# Shaping a nanobody against a DUF3969 family protein

The target is a DUF3969 family protein from *Marininema halotolerans*.

Target sequence: MKIEVNKKVEMEQLSLVICIGLLQAFKEGALTLEEIEQYFFSPYTAKKLEQIGLDKKITDIVWMGCELEDIASLIPGELNNEISSLINVSLKEIDKIKNKQLPDKLLR

Starting nanobody, numbered sequentially: DVQLVESGGGLVQPGGSLRLSCAASESLFKYYLIAWYRQGPGEQRELVAVILSLGRPYYADSVKGRFTISRDNAKNMVYLLMSNLRPEDTAVYYCNRPNSDPWGQGTQVTVSS

Predicted starting complex, target first:
Amino acid sequence: MKIEVNKKVEMEQLSLVICIGLLQAFKEGALTLEEIEQYFFSPYTAKKLEQIGLDKKITDIVWMGCELEDIASLIPGELNNEISSLINVSLKEIDKIKNKQLPDKLLR
Amino acid sequence: DVQLVESGGGLVQPGGSLRLSCAASESLFKYYLIAWYRQGPGEQRELVAVILSLGRPYYADSVKGRFTISRDNAKNMVYLLMSNLRPEDTAVYYCNRPNSDPWGQGTQVTVSS
Repeated sequence: MKIEVNKKVEMEQLSLVICIGLLQAFKEGALTLEEIEQYFFSPYTAKKLEQIGLDKKITDIVWMGCELEDIASLIPGELNNEISSLINVSLKEIDKIKNKQLPDKLLR
Repeated sequence: DVQLVESGGGLVQPGGSLRLSCAASESLFKYYLIAWYRQGPGEQRELVAVILSLGRPYYADSVKGRFTISRDNAKNMVYLLMSNLRPEDTAVYYCNRPNSDPWGQGTQVTVSS
């Protein structure tokens, strides 16, 4: 399966949707921390999105998601609260992105 | 390479106050959870306070209500304001990322009459 996104605003929207979906799946126990890190929450992904030139607020969210490993290690009782906070930040960034056109189909 | 530098320790009387500083030169500092730890004589290093990248603090029960952790990401600084200090707070205080090496030199806090 191949997913293709060529417009910057669509890349930003999709990146935020991926963040929210992975964070929610992790919060509910459907994915492990290692799995969401492998998919998206890693320095590798953050640097790739920076190279593409995505808005810093978007790449900041990916970097902050990398913090979840430390939270799980030191203060695991607060992990769900911090996941929820990061989801809320991601939703606020989606609200700020006003796309006047429907996105292109993702599957190619 | 020294990633984090502690400062602000000293000698203080019981009931006094002291503010510790944690300085970083790393531009990614703002994305990291930063924790303060302390180690008393002959004791293991223990967690004191945590501040998350989004600014939410967490405290060990032994210091809750007396210590305040904060951060200034523009200056790459984390602070630990210690109030109502007790002799049992005497320790070398360290700031670090979780599971990160190396540790800094720490800053000595001594609470004594």

All structures and binding changes here are computed predictions, and none was confirmed by measurement.

## CDR1 and its neighboring loops

The first mutant, Y31K + R97L, is predicted to bind on par with the starting design. In CDR1, Y31 hydrogen-bonds to the target's K56 and D60. Lysine trades those bonds for a salt bridge to the target's E50 and still touches its W63, perhaps an even exchange. Position 97 in CDR3 has no steady contact either way. Neither change is kept.

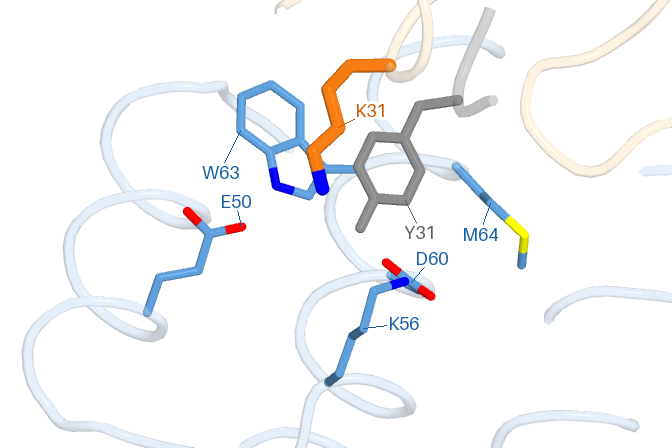
Y31K near the target's E50, K56, D60 and W63, with the old side chain gray, the new one orange and target residues blue. Each close-up shows one of several predicted models, with close polar atoms joined by dashes; the text follows the consensus of the predictions, so the two can differ.

With L54S, predicted binding goes up. This CDR2 leucine rests on the target's M64, whereas serine makes no steady contact. The binder's Y58 gains packing on the target's E82, so shedding bulk may let the loop settle better. This becomes the working design.

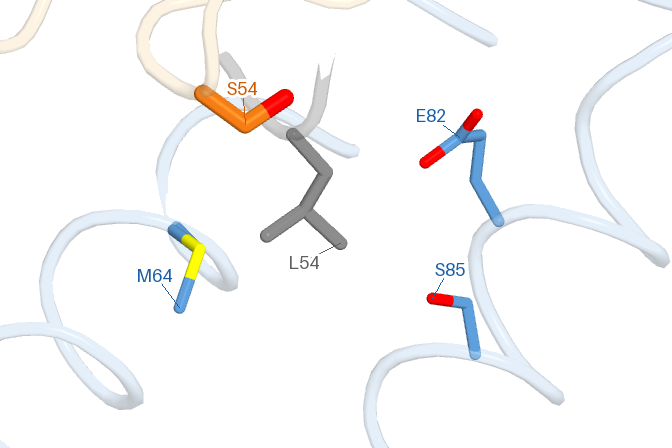
L54S beside the target's M64, E82 and S85.

## Around the target's E67 and I75

L33V + V50L + R56H may well bind less tightly, the prediction suggests. L50 in CDR2 reaches the target's L74, but V33 in CDR1 loses the target's I71 and a backbone hydrogen bond to E67. Histidine also gives up R56's salt bridge to the target's E82. The losses seem to outweigh the gain.

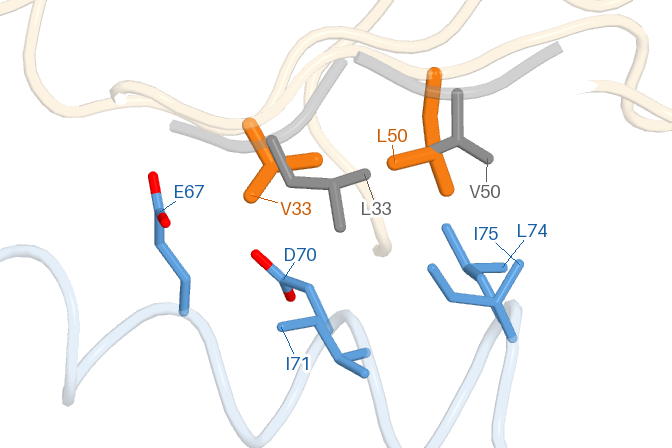
L33V + V50L with the target's E67, D70, I71, L74 and I75.

For binding, L33I + V50T + Y58V is predicted to be detrimental. T50 still touches the target's I75, but valine cannot make Y58's hydrogen bond to the target's E82. Binder positions 33 and 53 also lose their hydrogen bonds to the target's E67. No single change can be blamed.

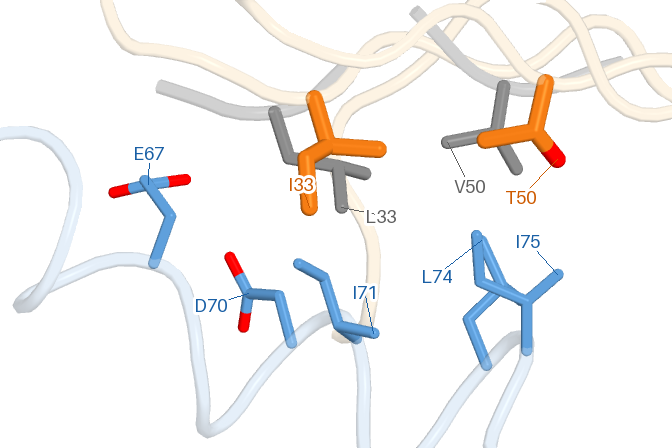
L33I + V50T with the target's E67, D70, I71, L74 and I75.

V50L + S53L + P98G is predicted to bind more tightly. L50 spans the target's L74 and I75. L53 gives up serine's side-chain hydrogen bond to the target's E67, keeps the backbone one, and settles against W63 and M64. In CDR3, G98 largely lets go of the target's D70 and L74, while neighboring N99 picks up L74. Better hydrophobic coverage is a plausible reason, and all three changes join the working design.

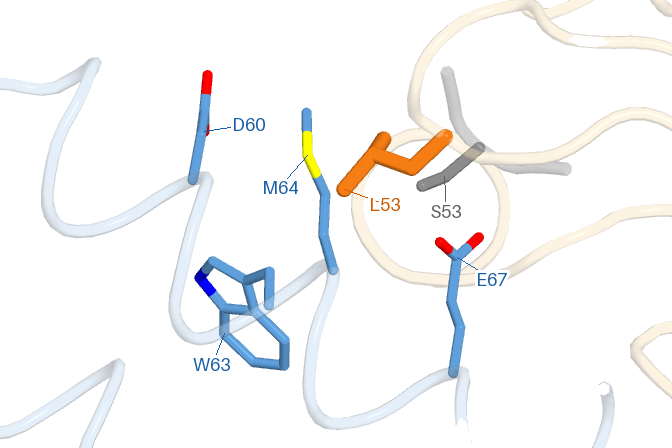
S53L with the target's D60, W63, M64 and E67.

L52M + Y58L sends predicted binding sharply down. L52 lies across the target's E67, I71 and E82, but methionine holds only I71. Leucine at 58 loses tyrosine's packing and hydrogen bond to the target's E82. Together they seem to loosen CDR2's hold on that glutamate.

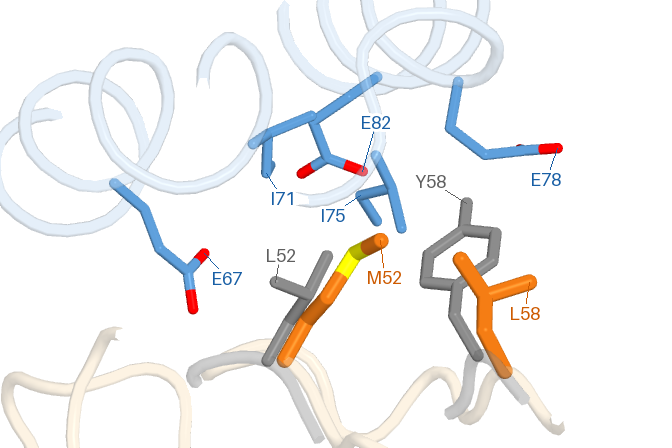
L52M + Y58L with the target's E67, I71, I75, E78 and E82.

## CDR1 and the target's W63

Taken alone, Y31I is expected to bind about as tightly as the working design. Isoleucine loses tyrosine's contact with the target's W63, but the binder's K30 and Y32 take it up, apparently compensating. The change is not kept.

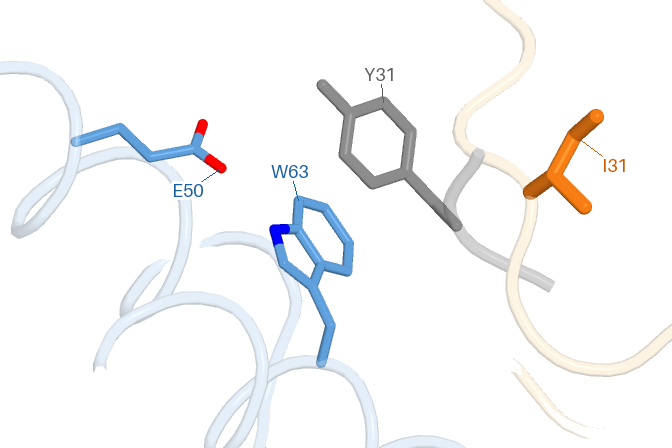
Y31I near the target's E50 and W63.

As far as binding goes, Y31L + P57T is predicted to be beneficial. Neither L31 nor T57, in CDR2, touches the target steadily. Again K30 and Y32 take over the target's W63, and K30 now also forms a salt bridge with its D60. The benefit may therefore be indirect. Both changes enter the working design.

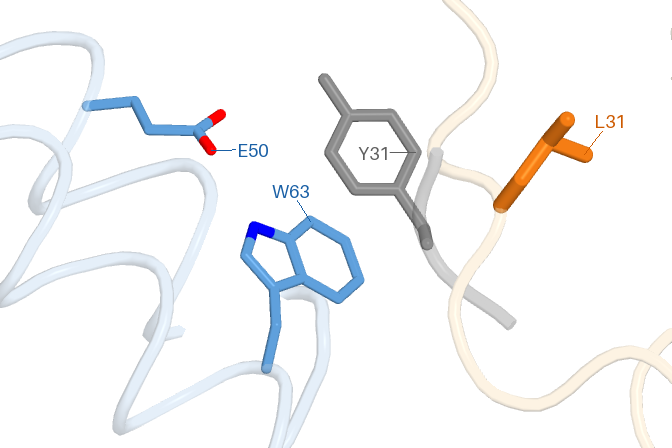
Y31L near the target's E50 and W63.

## Along CDR2

L50Y + L53Y is predicted to bind far more loosely. Y50 covers the same target residues as leucine, L74 and I75, and Y53 adds W63 and a hydrogen bond to D60. However, the binder's K30 loses its salt bridge to D60, and L52 leaves the target's E82. The larger rings may disturb their neighbors.

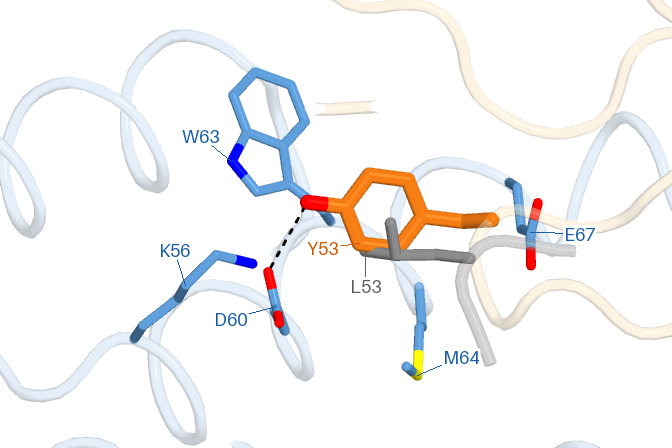
L53Y with the target's K56, D60, W63, M64 and E67.

For R56D + Y58L, the computed direction is steeply downward. R56 makes a salt bridge to the target's E82 and a hydrogen bond to its S85, while aspartate makes no steady contact. L58 keeps only the target's I75. Adding negative charge and removing a hydroxyl probably suits this acidic patch poorly.

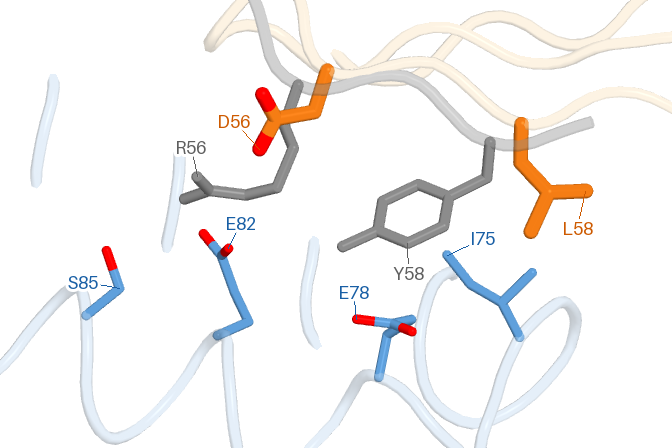
R56D + Y58L with the target's I75, E78, E82 and S85.

K30L + L50F + R97N is expected to bind much less tightly. The mutant cannot be placed on the target reliably, so its contacts are unknown. It removes the charges behind K30's salt bridge to the target's D60 and the one R97 now makes to D70, and it enlarges position 50. Any of these could matter.

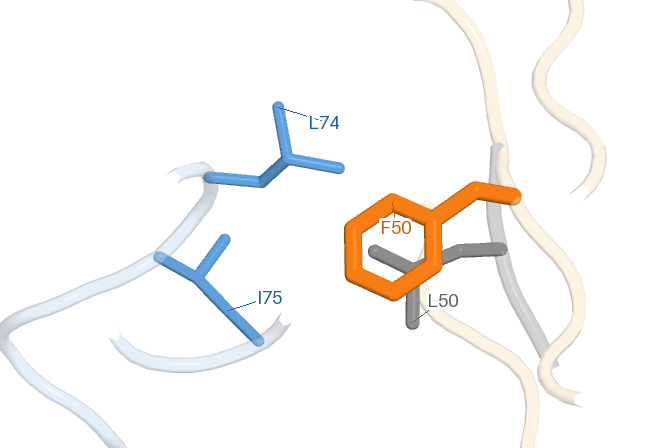
L50F beside the target's L74 and I75.

## Binder position 33

L33F is neutral for predicted binding. Phenylalanine keeps leucine's backbone hydrogen bond to the target's E67 and its packing on E67 and D70, and extends to I71 and L74. The binder's L50 loses L74, so the ring may just take over a neighbor's job. Leucine stays.

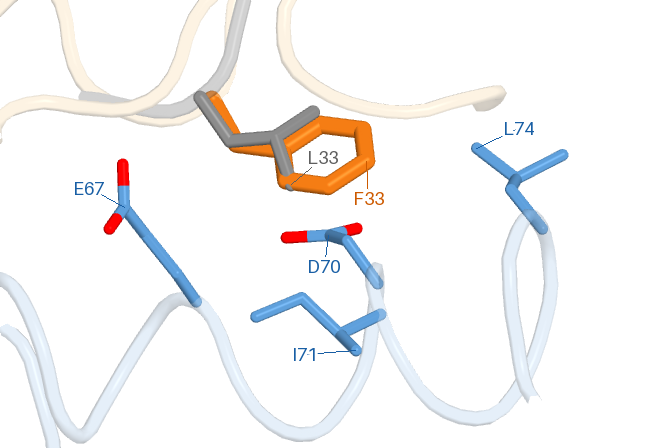
L33F with the target's E67, D70, I71 and L74.

L33K is predicted to bind far more loosely. Lysine forms a salt bridge with the target's D70, but the backbone bond to E67 disappears, the nanobody shifts, and its K30 leaves the target's D60 and W63. Even beside acidic residues, this position seems to prefer a hydrophobic side chain.

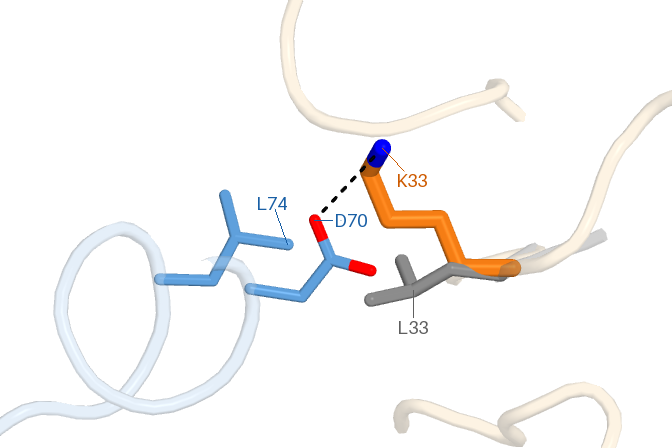
L33K with the target's D70 and L74, the old binder laid onto the new pose.

## CDR2 and CDR3

With S54M, predicted binding drops sharply. Serine only grazes the target's M64, while methionine packs against it. The contacts don't explain the drop, but both leucine and methionine fare worse than serine, suggesting that this spot favors a small or polar residue.

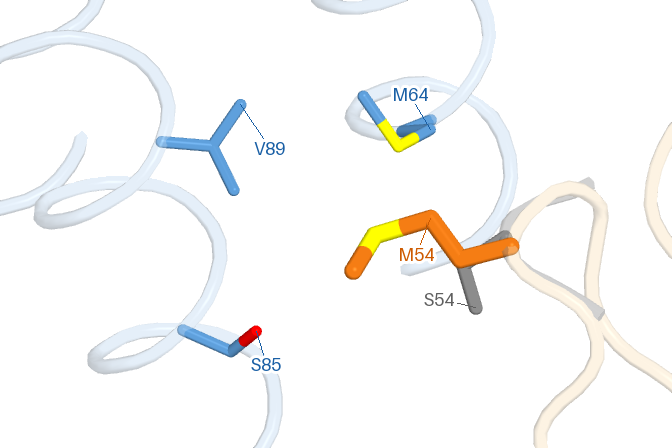
S54M with the target's M64, S85 and V89.

By itself, L53V is expected to bind much less tightly. Valine keeps the target's M64 and the backbone bond to E67, but no longer reaches D60. The binder's K30 also loses the target's D60 and W63. Leucine's extra length may help hold CDR1 in place.

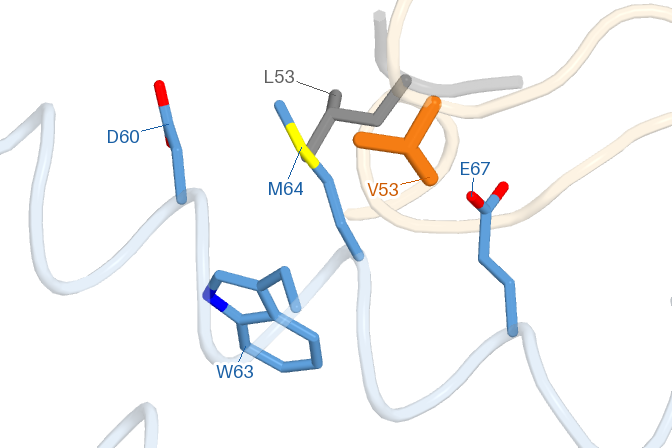
L53V with the target's D60, W63, M64 and E67.

L52H + G98N is predicted to be strongly detrimental. Histidine keeps the target's I71 and E82 but loses E67. N98 only brushes the target's D70, and the binder's N99 leaves L74. A polar ring may fit poorly at 52, or CDR3 may need glycine's flexibility.

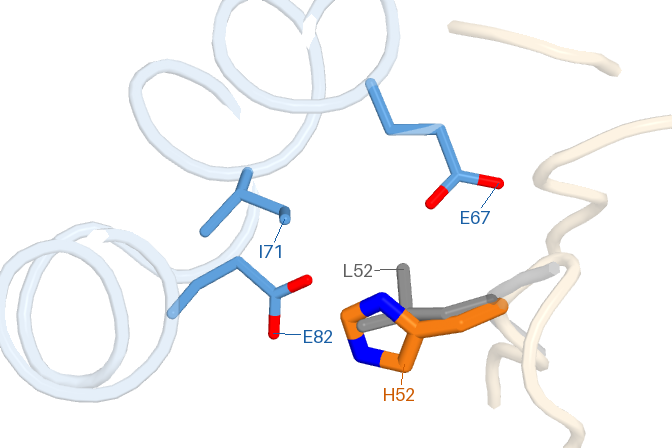
L52H with the target's E67, I71 and E82.

L50V, a reversion, is predicted to bind more loosely. The shorter valine touches the target's I75 but loses L74. This isolates one of the earlier changes and suggests that leucine helps by spanning both hydrophobic residues.

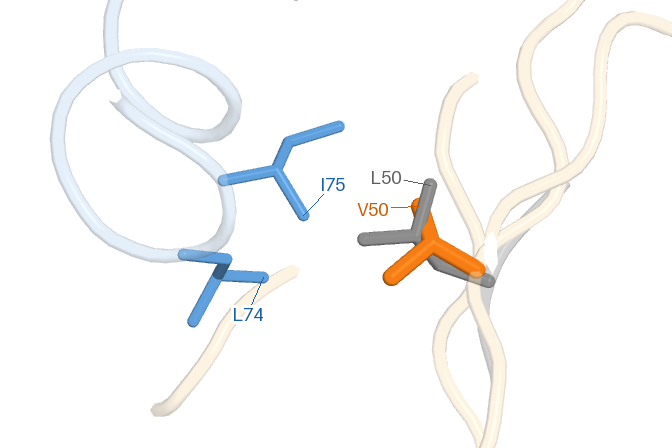
L50V beside the target's L74 and I75.

L52H + Y58I points steeply downward in predicted binding. No reliable complex emerges, so there are no new contacts to read. The changes replace the leucine lying on the target's I71 and the tyrosine bonded to its E82, and their effects cannot be separated.

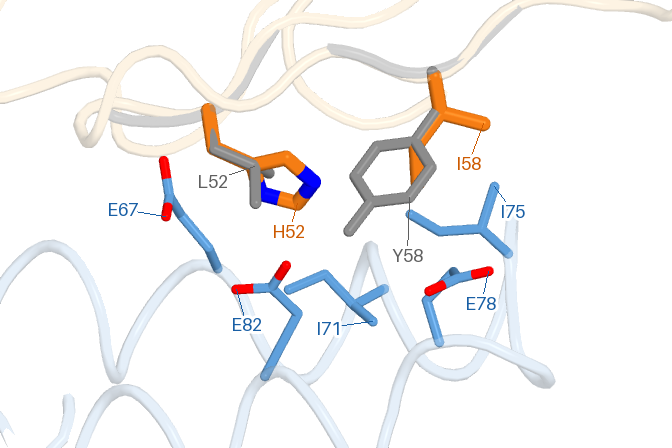
L52H + Y58I laid onto the working design's pose, with the target's E67, I71, I75, E78 and E82.

On its own, G98Y is expected to bind far less tightly. Despite its size, tyrosine only skims the target's D70, much as glycine does. The binder's N99 loses the target's L74, and K30 loses W63. A bulky side chain here may distort CDR3's fit.

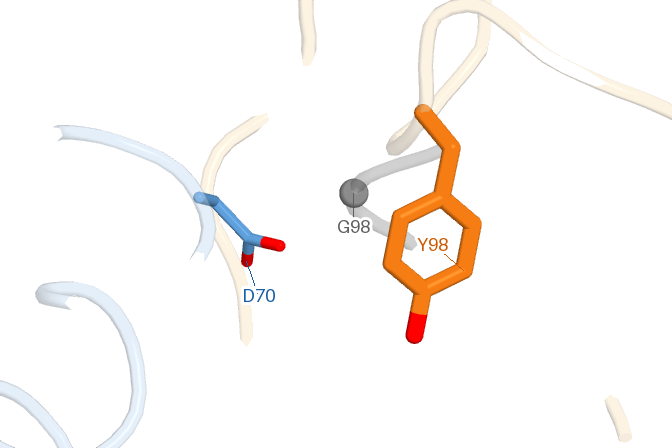
G98Y beside the target's D70.

## What this target wants

The best design carries Y31L + V50L + S53L + L54S + P57T + P98G. It is predicted to bind far better than the starting nanobody, with a confidently modelled interface.

Final sequence: DVQLVESGGGLVQPGGSLRLSCAASESLFKLYLIAWYRQGPGEQRELVALILLSGRTYYADSVKGRFTISRDNAKNMVYLLMSNLRPEDTAVYYCNRGNSDPWGQGTQVTVSS

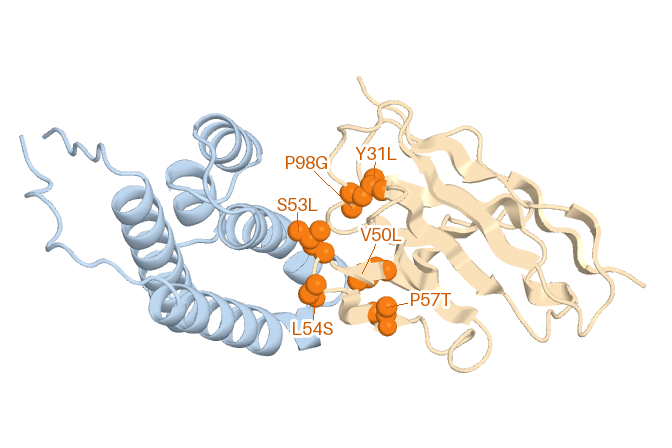
The final complex, with the target pale blue, the binder pale orange and side chains that differ from the start as orange spheres.

The predictions favor medium-sized hydrophobic side chains across the target's helical face: binder L50 on L74 and I75, L52 on I71, and L53 on M64. Binder position 33 accepts leucine or phenylalanine, and the backbones of 33 and 53 both hydrogen-bond to the target's E67.

Around this core, the favored design meets acidic residues with positive charges and hydrogen-bond donors. Binder K30 pairs with the target's D60, R97 with D70, and both R56 and Y58 with E82, while K30 and Y32 cover W63. Every mutant replacing R56 or Y58 fares worse in the predictions, as does every one replacing L52, though always alongside other changes.

The predictions favor keeping binder positions 54 and 98 small, and avoiding lysine at 33 or shortening the leucines at 50 and 53. Aromatic rings at 50 and 53 are suspect too, though tried only in combinations. On this surface, a new contact often comes at a neighbor's expense.